Client: The target is an ANTAR domain-containing protein from Streptomyces, possibly just one domain of it: MTDLPDPDPPDLTALLLTDDLRTALRRRAAVGRAVGVIMARRNCSPGKAAGILRSAARHRAMAMHELCAELVEGFDEQPARREPGT

The starting design is an 84-residue minibinder: SREEIRRQIRRAERAIRNLQEDIEIDESDIRTFRNVLRNAPGLSEEQRRKIREHIAVLEEMITIDRSDIRSLRGAIRDLRRQLR

Predicted complex (target, then binder):
């Protein structure tokens, strides 16, 4: 039994903790938070909010997850008002 | 003008490259999620459902991206015809 001809599968806990999994989940979380922000600001459905974000990403030549991450980070970094005007 | 047409072609080509990169990242993330569903023993049913939803959203995004690439390739062909 110790020298099985069939090797054990990889450690699944380590697979769940891989940088790839954390990165994939981070991308999905960023998209979800950005969709929620747009839904709240525009009083729209999740589908419409996702469409707005997708259109914006395309206009900026960015991946949707990149746009969403920037949006979310900008939200977290706004202790001051955005509009003091000029 | 011919210079404006060339600029539009270059813009469309850049857009195609960006969409292809998005698809590659999305496909890699789908592979990661599918590996987790197949191989991770400690997931709850709710966690599995959320991962399947992530996969479904990514597959839809890829479908739309591929459609956009096809449209851009058609636009490039039409623009190239106008040059010659």
């Amino acid at each position: 039994m110790t020298d099985l001809p069939d090797p054990d599968p990889p450690d699944l806990t380590a697979l769940l903790l891989t940088d790839d999994l954390r990165t994939a989940l981070r991308r999905r979380a960023a998209v979800g938070r950005a969709v929620g922000v747009i839904m709240a600001r525009r009083n729209c459905s999740p589908g419409k909010a996702a469409g707005i974000l997708r259109s914006a990403a395309r206009h900026r030549a960015m991946a949707m997850h990149e746009l969403c991450a920037e949006l979310v980070e900008g939200f977290d970094e706004q202790p001051a008002r955005r509009e003091p005007g000029t | 003008s011919r210079e404006e047409i060339r600029r539009q072609i270059r813009r469309a080509e850049r857009a195609i490259r960006n969409l292809q990169e998005d698809i590659e990242i999305d496909e890699s993330d789908i592979r990661t999620f599918r590996n987790v569903l197949r191989n991770a023993p400690g997931l709850s049913e709710e966690q599995r459902r959320k991962i399947r939803e992530h996969i479904a959203v990514l597959e839809e995004m890829i479908t739309i991206d591929r459609s956009d690439i096809r449209s851009l390739r058609g636009a490039i062909r039409d623009l190239r015809r106008q040059l010659r």

Where does it sit?

Consultant: Two of its helices lie against a mostly helical face of the target. There the target offers a nonpolar patch of Leu21, Ala24 and Leu25, the positive side chains of Arg27, Arg28, Arg54 and Arg58, and a loop from Ala61 to Ala63. Everything I describe comes from structure prediction, poses and outcomes alike, and real binding may differ.

Client: Asp29, in the binder's first helix, rests against the target's Ala24 and Arg27 and forms a salt bridge with that arginine. Is predicted binding lower or higher after Asp29Trp?

Consultant: Lower. The mutant has no reliable pose, so its contacts can't be read. Tryptophan removes the negative charge and adds a bulky ring, and either could be responsible.

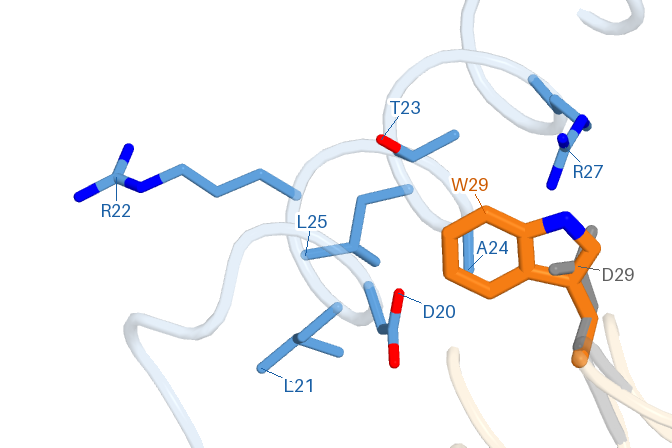
Asp29Trp overlaid on the earlier pose near the target's Ala24 and Arg27, with the old side chain gray, the new one orange and target residues blue. Only one of the repeated predictions is pictured each time, with dashes for its possible hydrogen bonds; the text goes by what most predictions agree on, which may be fewer bonds.

Client: The binder's Pro41 is in a loop, with no consistent target contact. Does Pro41Arg reduce predicted binding?

Consultant: No, it holds. The arginine only grazes the target's Pro10, probably too little to matter, and the change isn't kept.

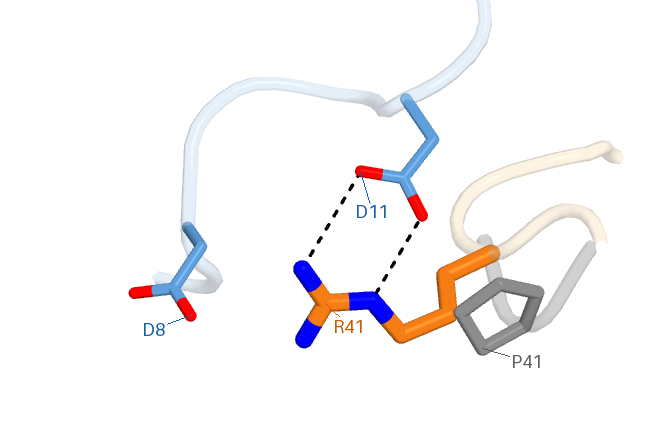
Pro41Arg near the target's Asp8 and Asp11, with the old binder overlaid on the new pose.

Client: Back to the binder's Asp29 and its salt bridge to the target's Arg27. Is Asp29Asn an upgrade?

Consultant: No, a predicted downgrade, again without a trustworthy pose. Asparagine is nearly the shape of aspartate but neutral, so the missing charge is the likeliest explanation for both mutants here.

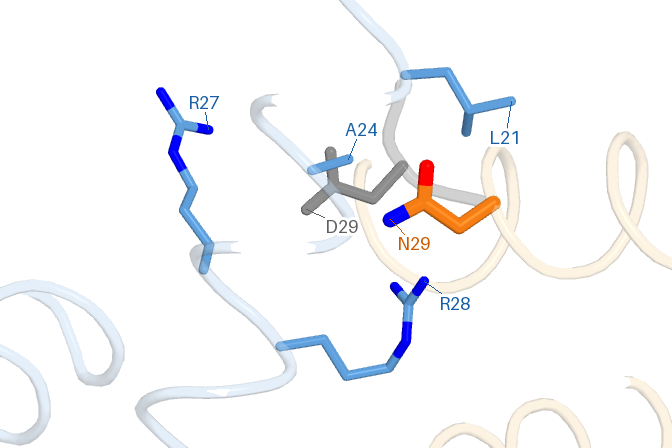
Asp29Asn with the target's Leu21, Ala24, Arg27 and Arg28.

Client: Asp22, also in the binder's first helix, lies against Ala63 in the target's loop. Is binding expected to be lower or higher after Asp22Lys?

Consultant: Much lower, and the placement becomes uncertain. Lysine is longer and reverses the charge, which plausibly makes it unwelcome on a face so rich in arginine.

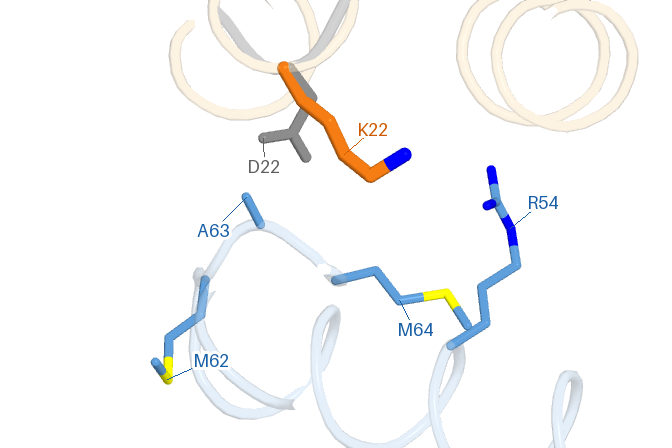
Asp22Lys overlaid on the earlier pose near the target's Arg54, Met62, Ala63 and Met64.

Client: Ala40, in the binder's loop, just brushes the target's Leu16. Does Ala40Phe reduce predicted binding?

Consultant: No, it stays about level. The ring finds no lasting contact with the target, and extra nonpolar surface presumably earns nothing unless it gets buried. Alanine stays.

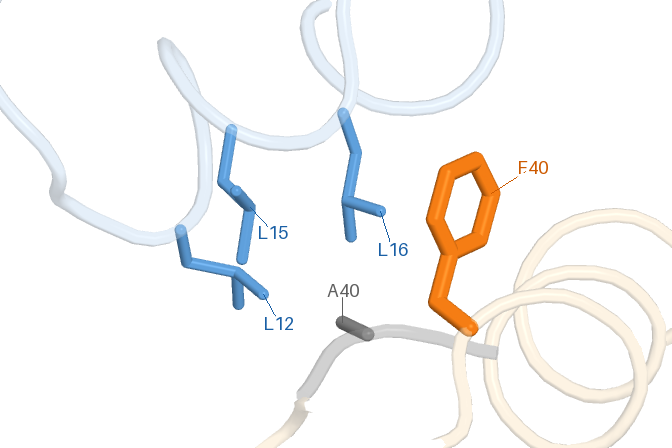
Ala40Phe with the target's Leu12, Leu15 and Leu16.

Client: Phe33, in the binder's first helix, nestles against the target's Leu21, Ala24, Leu25 and Arg28. Is Phe33Asp an upgrade?

Consultant: No, a downgrade in the prediction, with no dependable pose. Even with an arginine nearby, a small charged group is probably a poor substitute for a ring covering leucines.

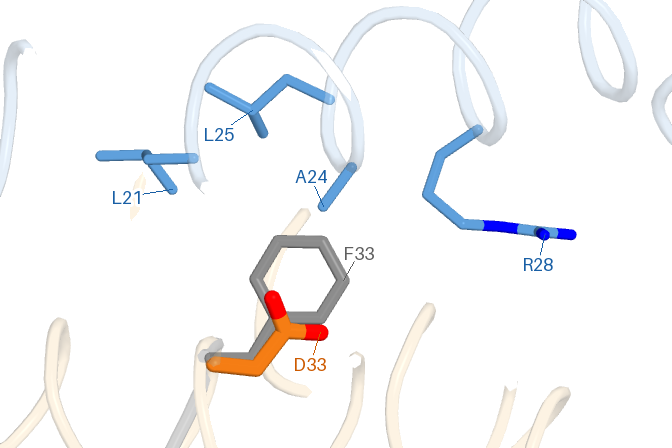
Phe33Asp overlaid on the earlier pose near the target's Leu21, Ala24, Leu25 and Arg28.

Client: Alanine would keep the binder's side of that same contact nonpolar. Is modelled binding lower or higher after Phe33Ala?

Consultant: Lower, and the pose is again uncertain. A methyl group can't cover what the ring does, which suggests the patch needs bulk as well as nonpolar character.

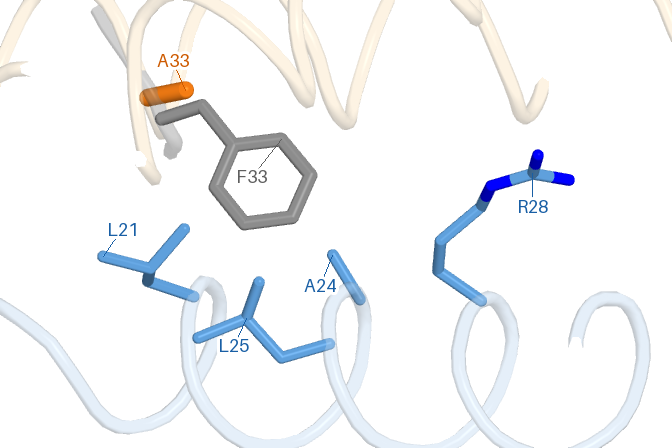
Phe33Ala with the target's Leu21, Ala24, Leu25 and Arg28.

Client: One turn along, the binder's Val36 leans on the target's Leu21. Does Val36Ala reduce predicted binding?

Consultant: No, it is essentially unchanged. Alanine still reaches Leu21, so a small side chain seems enough at this edge of the patch. With nothing gained, the starting design remains the current lead.

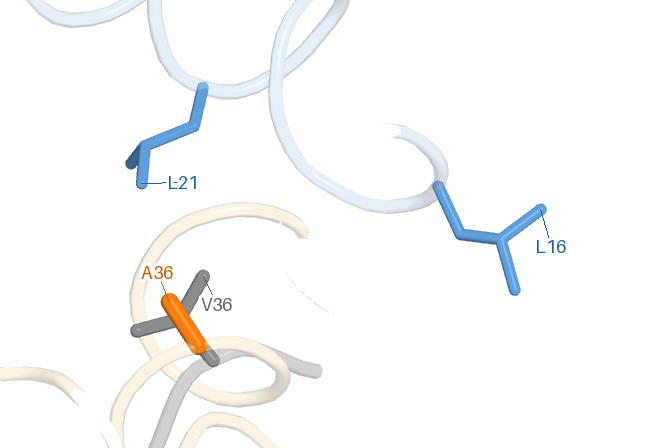
Val36Ala with the target's Leu16 and Leu21.

Client: Leu19, in the binder's first helix, makes no regular contact with the target. Is Leu19Tyr an upgrade?

Consultant: Yes, a large predicted upgrade, and this mutant becomes the current lead. The tyrosine lies against the target's Arg58, which also switches its salt bridge from the binder's Asp68 to Asp22. Aromatic rings pair well with arginine's flat, charged end, so the ring may both add contact and hold Arg58 where Asp22 can reach it.

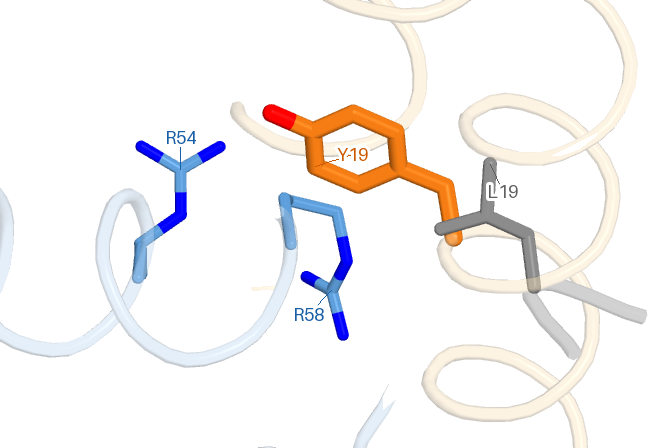
Leu19Tyr with the target's Arg54 and Arg58.

Client: In the second helix of that lead, Asp65 forms a salt bridge with the target's Arg54. Is predicted binding lower or higher after Asp65Gln?

Consultant: Far lower. Glutamine still touches Arg54 but can't form a salt bridge, and the one between the binder's Asp22 and the target's Arg58 disappears too. The charge at 65 may help organize this whole corner.

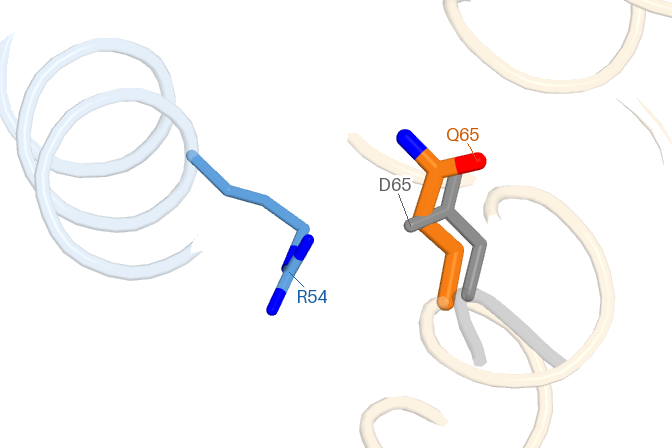
Asp65Gln with the target's Arg54.

Client: The binder's Phe33 still covers the target's patch around Leu21 and Leu25. Does Phe33Tyr reduce binding in the model?

Consultant: Yes, sharply, and no convincing pose emerges. Tyrosine adds only a hydroxyl, which may crowd the site or be buried without a hydrogen-bond partner. Together with aspartate and alanine, it points to a close fit for a plain nonpolar ring.

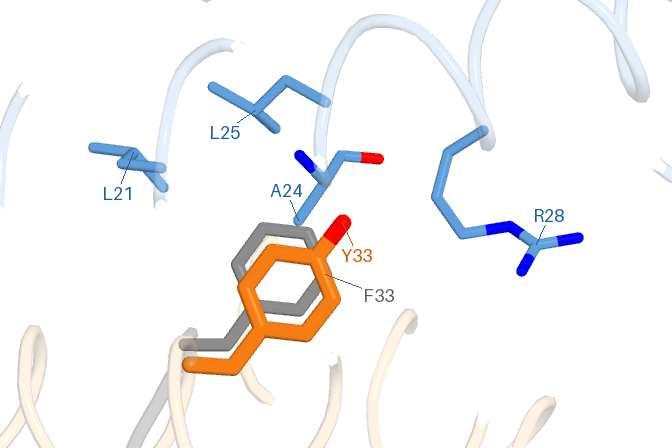
Phe33Tyr with the target's Leu21, Ala24, Leu25 and Arg28.

Client: Ile51, in the binder's second helix, has no stable contact with the target. Is Ile51Leu an upgrade?

Consultant: Yes, a predicted upgrade, and it joins Tyr19 in the current lead. Leucine makes no stable contact either, and the binder's Asp29 loses its packing against the target's Arg27, so the contacts don't explain the gain. Leucine generally suits helices better than isoleucine and might steady the binder's own fold.

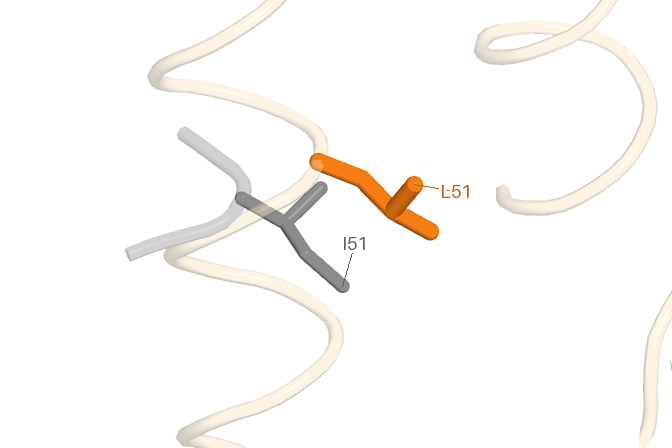
Ile51Leu, with no target residue close enough to be drawn.

Client: Nearby, the binder's His54 sits against the target's Arg28. Is binding predicted to be lower or higher after His54Phe?

Consultant: Much lower, so histidine stays. Phenylalanine still meets Arg28, and the binder's Asp29 packs against Arg27 again. Farther away, though, the binder's Asn18 loses a hydrogen bond to the backbone of the target's Met62, and Asp22 loses touch with the target's Met64. The larger, nonpolar ring may nudge the binder enough to loosen that end.

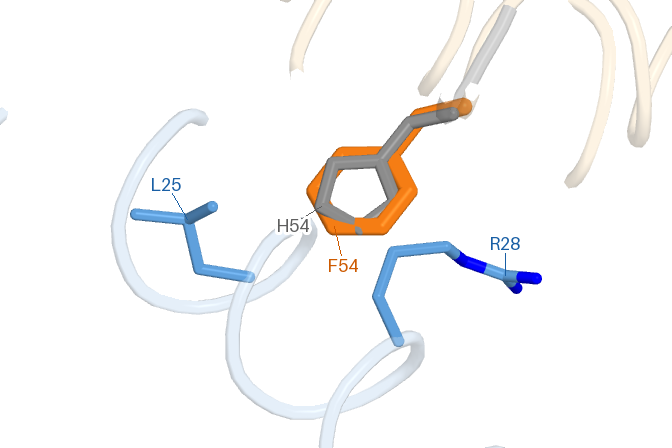
His54Phe with the target's Leu25 and Arg28.

Client: With Leu51 now in the binder, take Phe33 on the target's leucine patch again. Does Phe33Tyr reduce predicted binding in this setting?

Consultant: Yes, by a wide margin, and the pose is once more unreliable. Leu51 doesn't appear to make the hydroxyl any easier to accommodate.

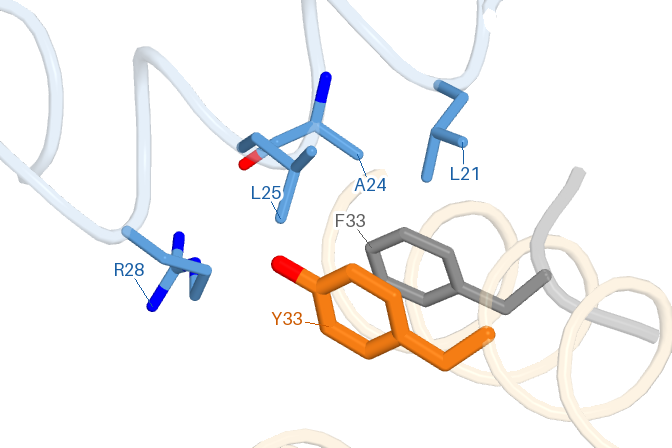
Phe33Tyr in the Leu51 design, with the target's Leu21, Ala24, Leu25 and Arg28.

Client: And the binder's Asp65, still salt-bridged to the target's Arg54? Is Asp65Ser an upgrade?

Consultant: No, a large predicted downgrade. Serine hydrogen-bonds to Arg54, but the binder shifts. Its Asp22 and Met61 come to rest on Arg54, and its Asp26 forms a salt bridge there. Meanwhile Asp22 leaves the target's Ala63 and Met64, and Asn18 loses its hydrogen bond to the Met62 backbone. Since glutamine also fares badly, a neutral polar group seems unable to replace the charge at 65.

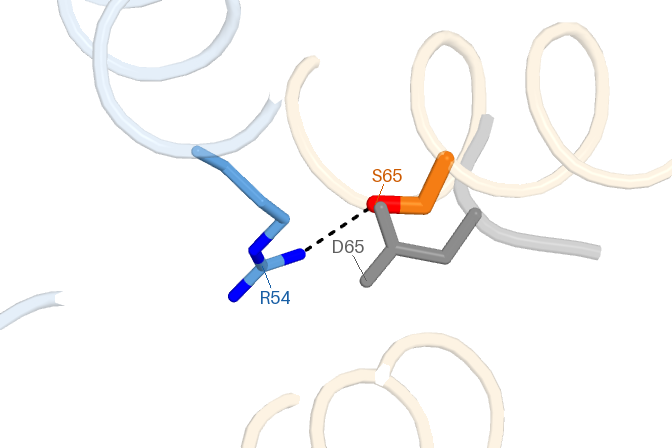
Asp65Ser with the target's Arg54.

Client: Next door, the binder's Ile64 also rests on the target's Arg54. Is modelled binding lower or higher after Ile64Thr?

Consultant: Higher, and the change is kept. Threonine maintains the same contact, so the reason isn't evident from the interface. A smaller, more polar side chain may simply be more comfortable beside a charged arginine.

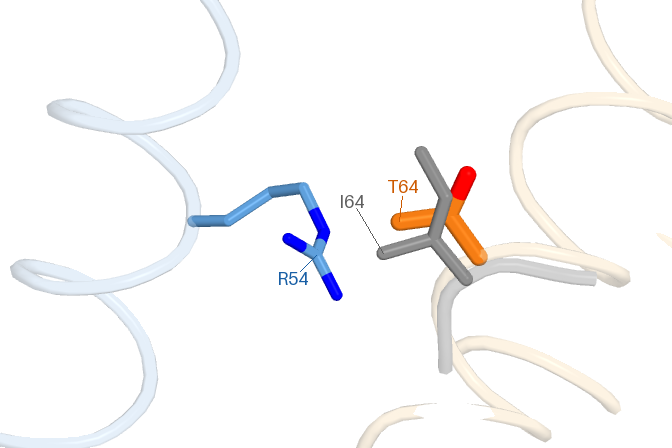
Ile64Thr with the target's Arg54.

Client: Which design comes out best overall?

Consultant: The one carrying Leu19Tyr, Ile51Leu and Ile64Thr, which has a confidently modelled interface and is predicted to bind far better than the start: SREEIRRQIRRAERAIRNYQEDIEIDESDIRTFRNVLRNAPGLSEEQRRKLREHIAVLEEMITTDRSDIRSLRGAIRDLRRQLR

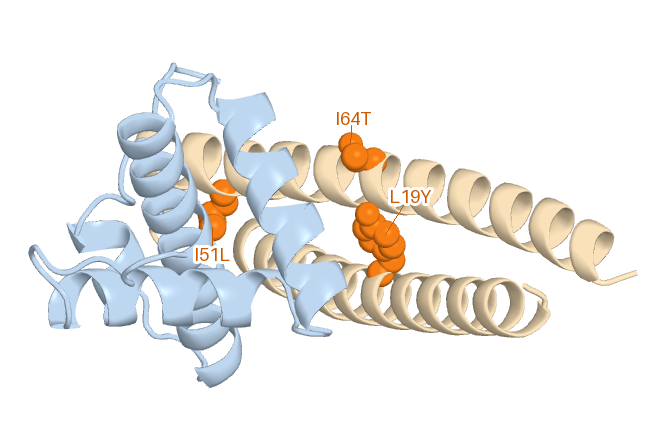
The final complex, with the target pale blue, the binder pale orange and the side chains that differ from the start as orange spheres.

Client: So what does this target want from a binder?

Consultant: The predictions favor a nonpolar anchor flanked by acidic residues that meet the target's arginines. The anchor is the binder's Phe33, on the target's Leu21, Ala24, Leu25 and Arg28. The acids are Asp29 for the target's Arg27, Asp22 for Arg58 and Asp65 for Arg54, which also pairs with the binder's Asp68 in the final model.

They also favor tyrosine at binder position 19 against the target's Arg58, histidine over phenylalanine at 54 against Arg28, and threonine over isoleucine at 64 against Arg54. Leucine at 51 seems to help indirectly. The binder's Asn18 and Asp22 hydrogen-bond to the backbone of the target's Met62 and Met64, a region that looks worth preserving, since two of the large predicted losses come with contacts broken there.

They argue against shrinking Phe33 or giving it a charge or a hydroxyl, against neutralizing Asp29 or Asp65, and against reversing the charge of Asp22. The changes tried at binder positions 36, 40 and 41 make little predicted difference.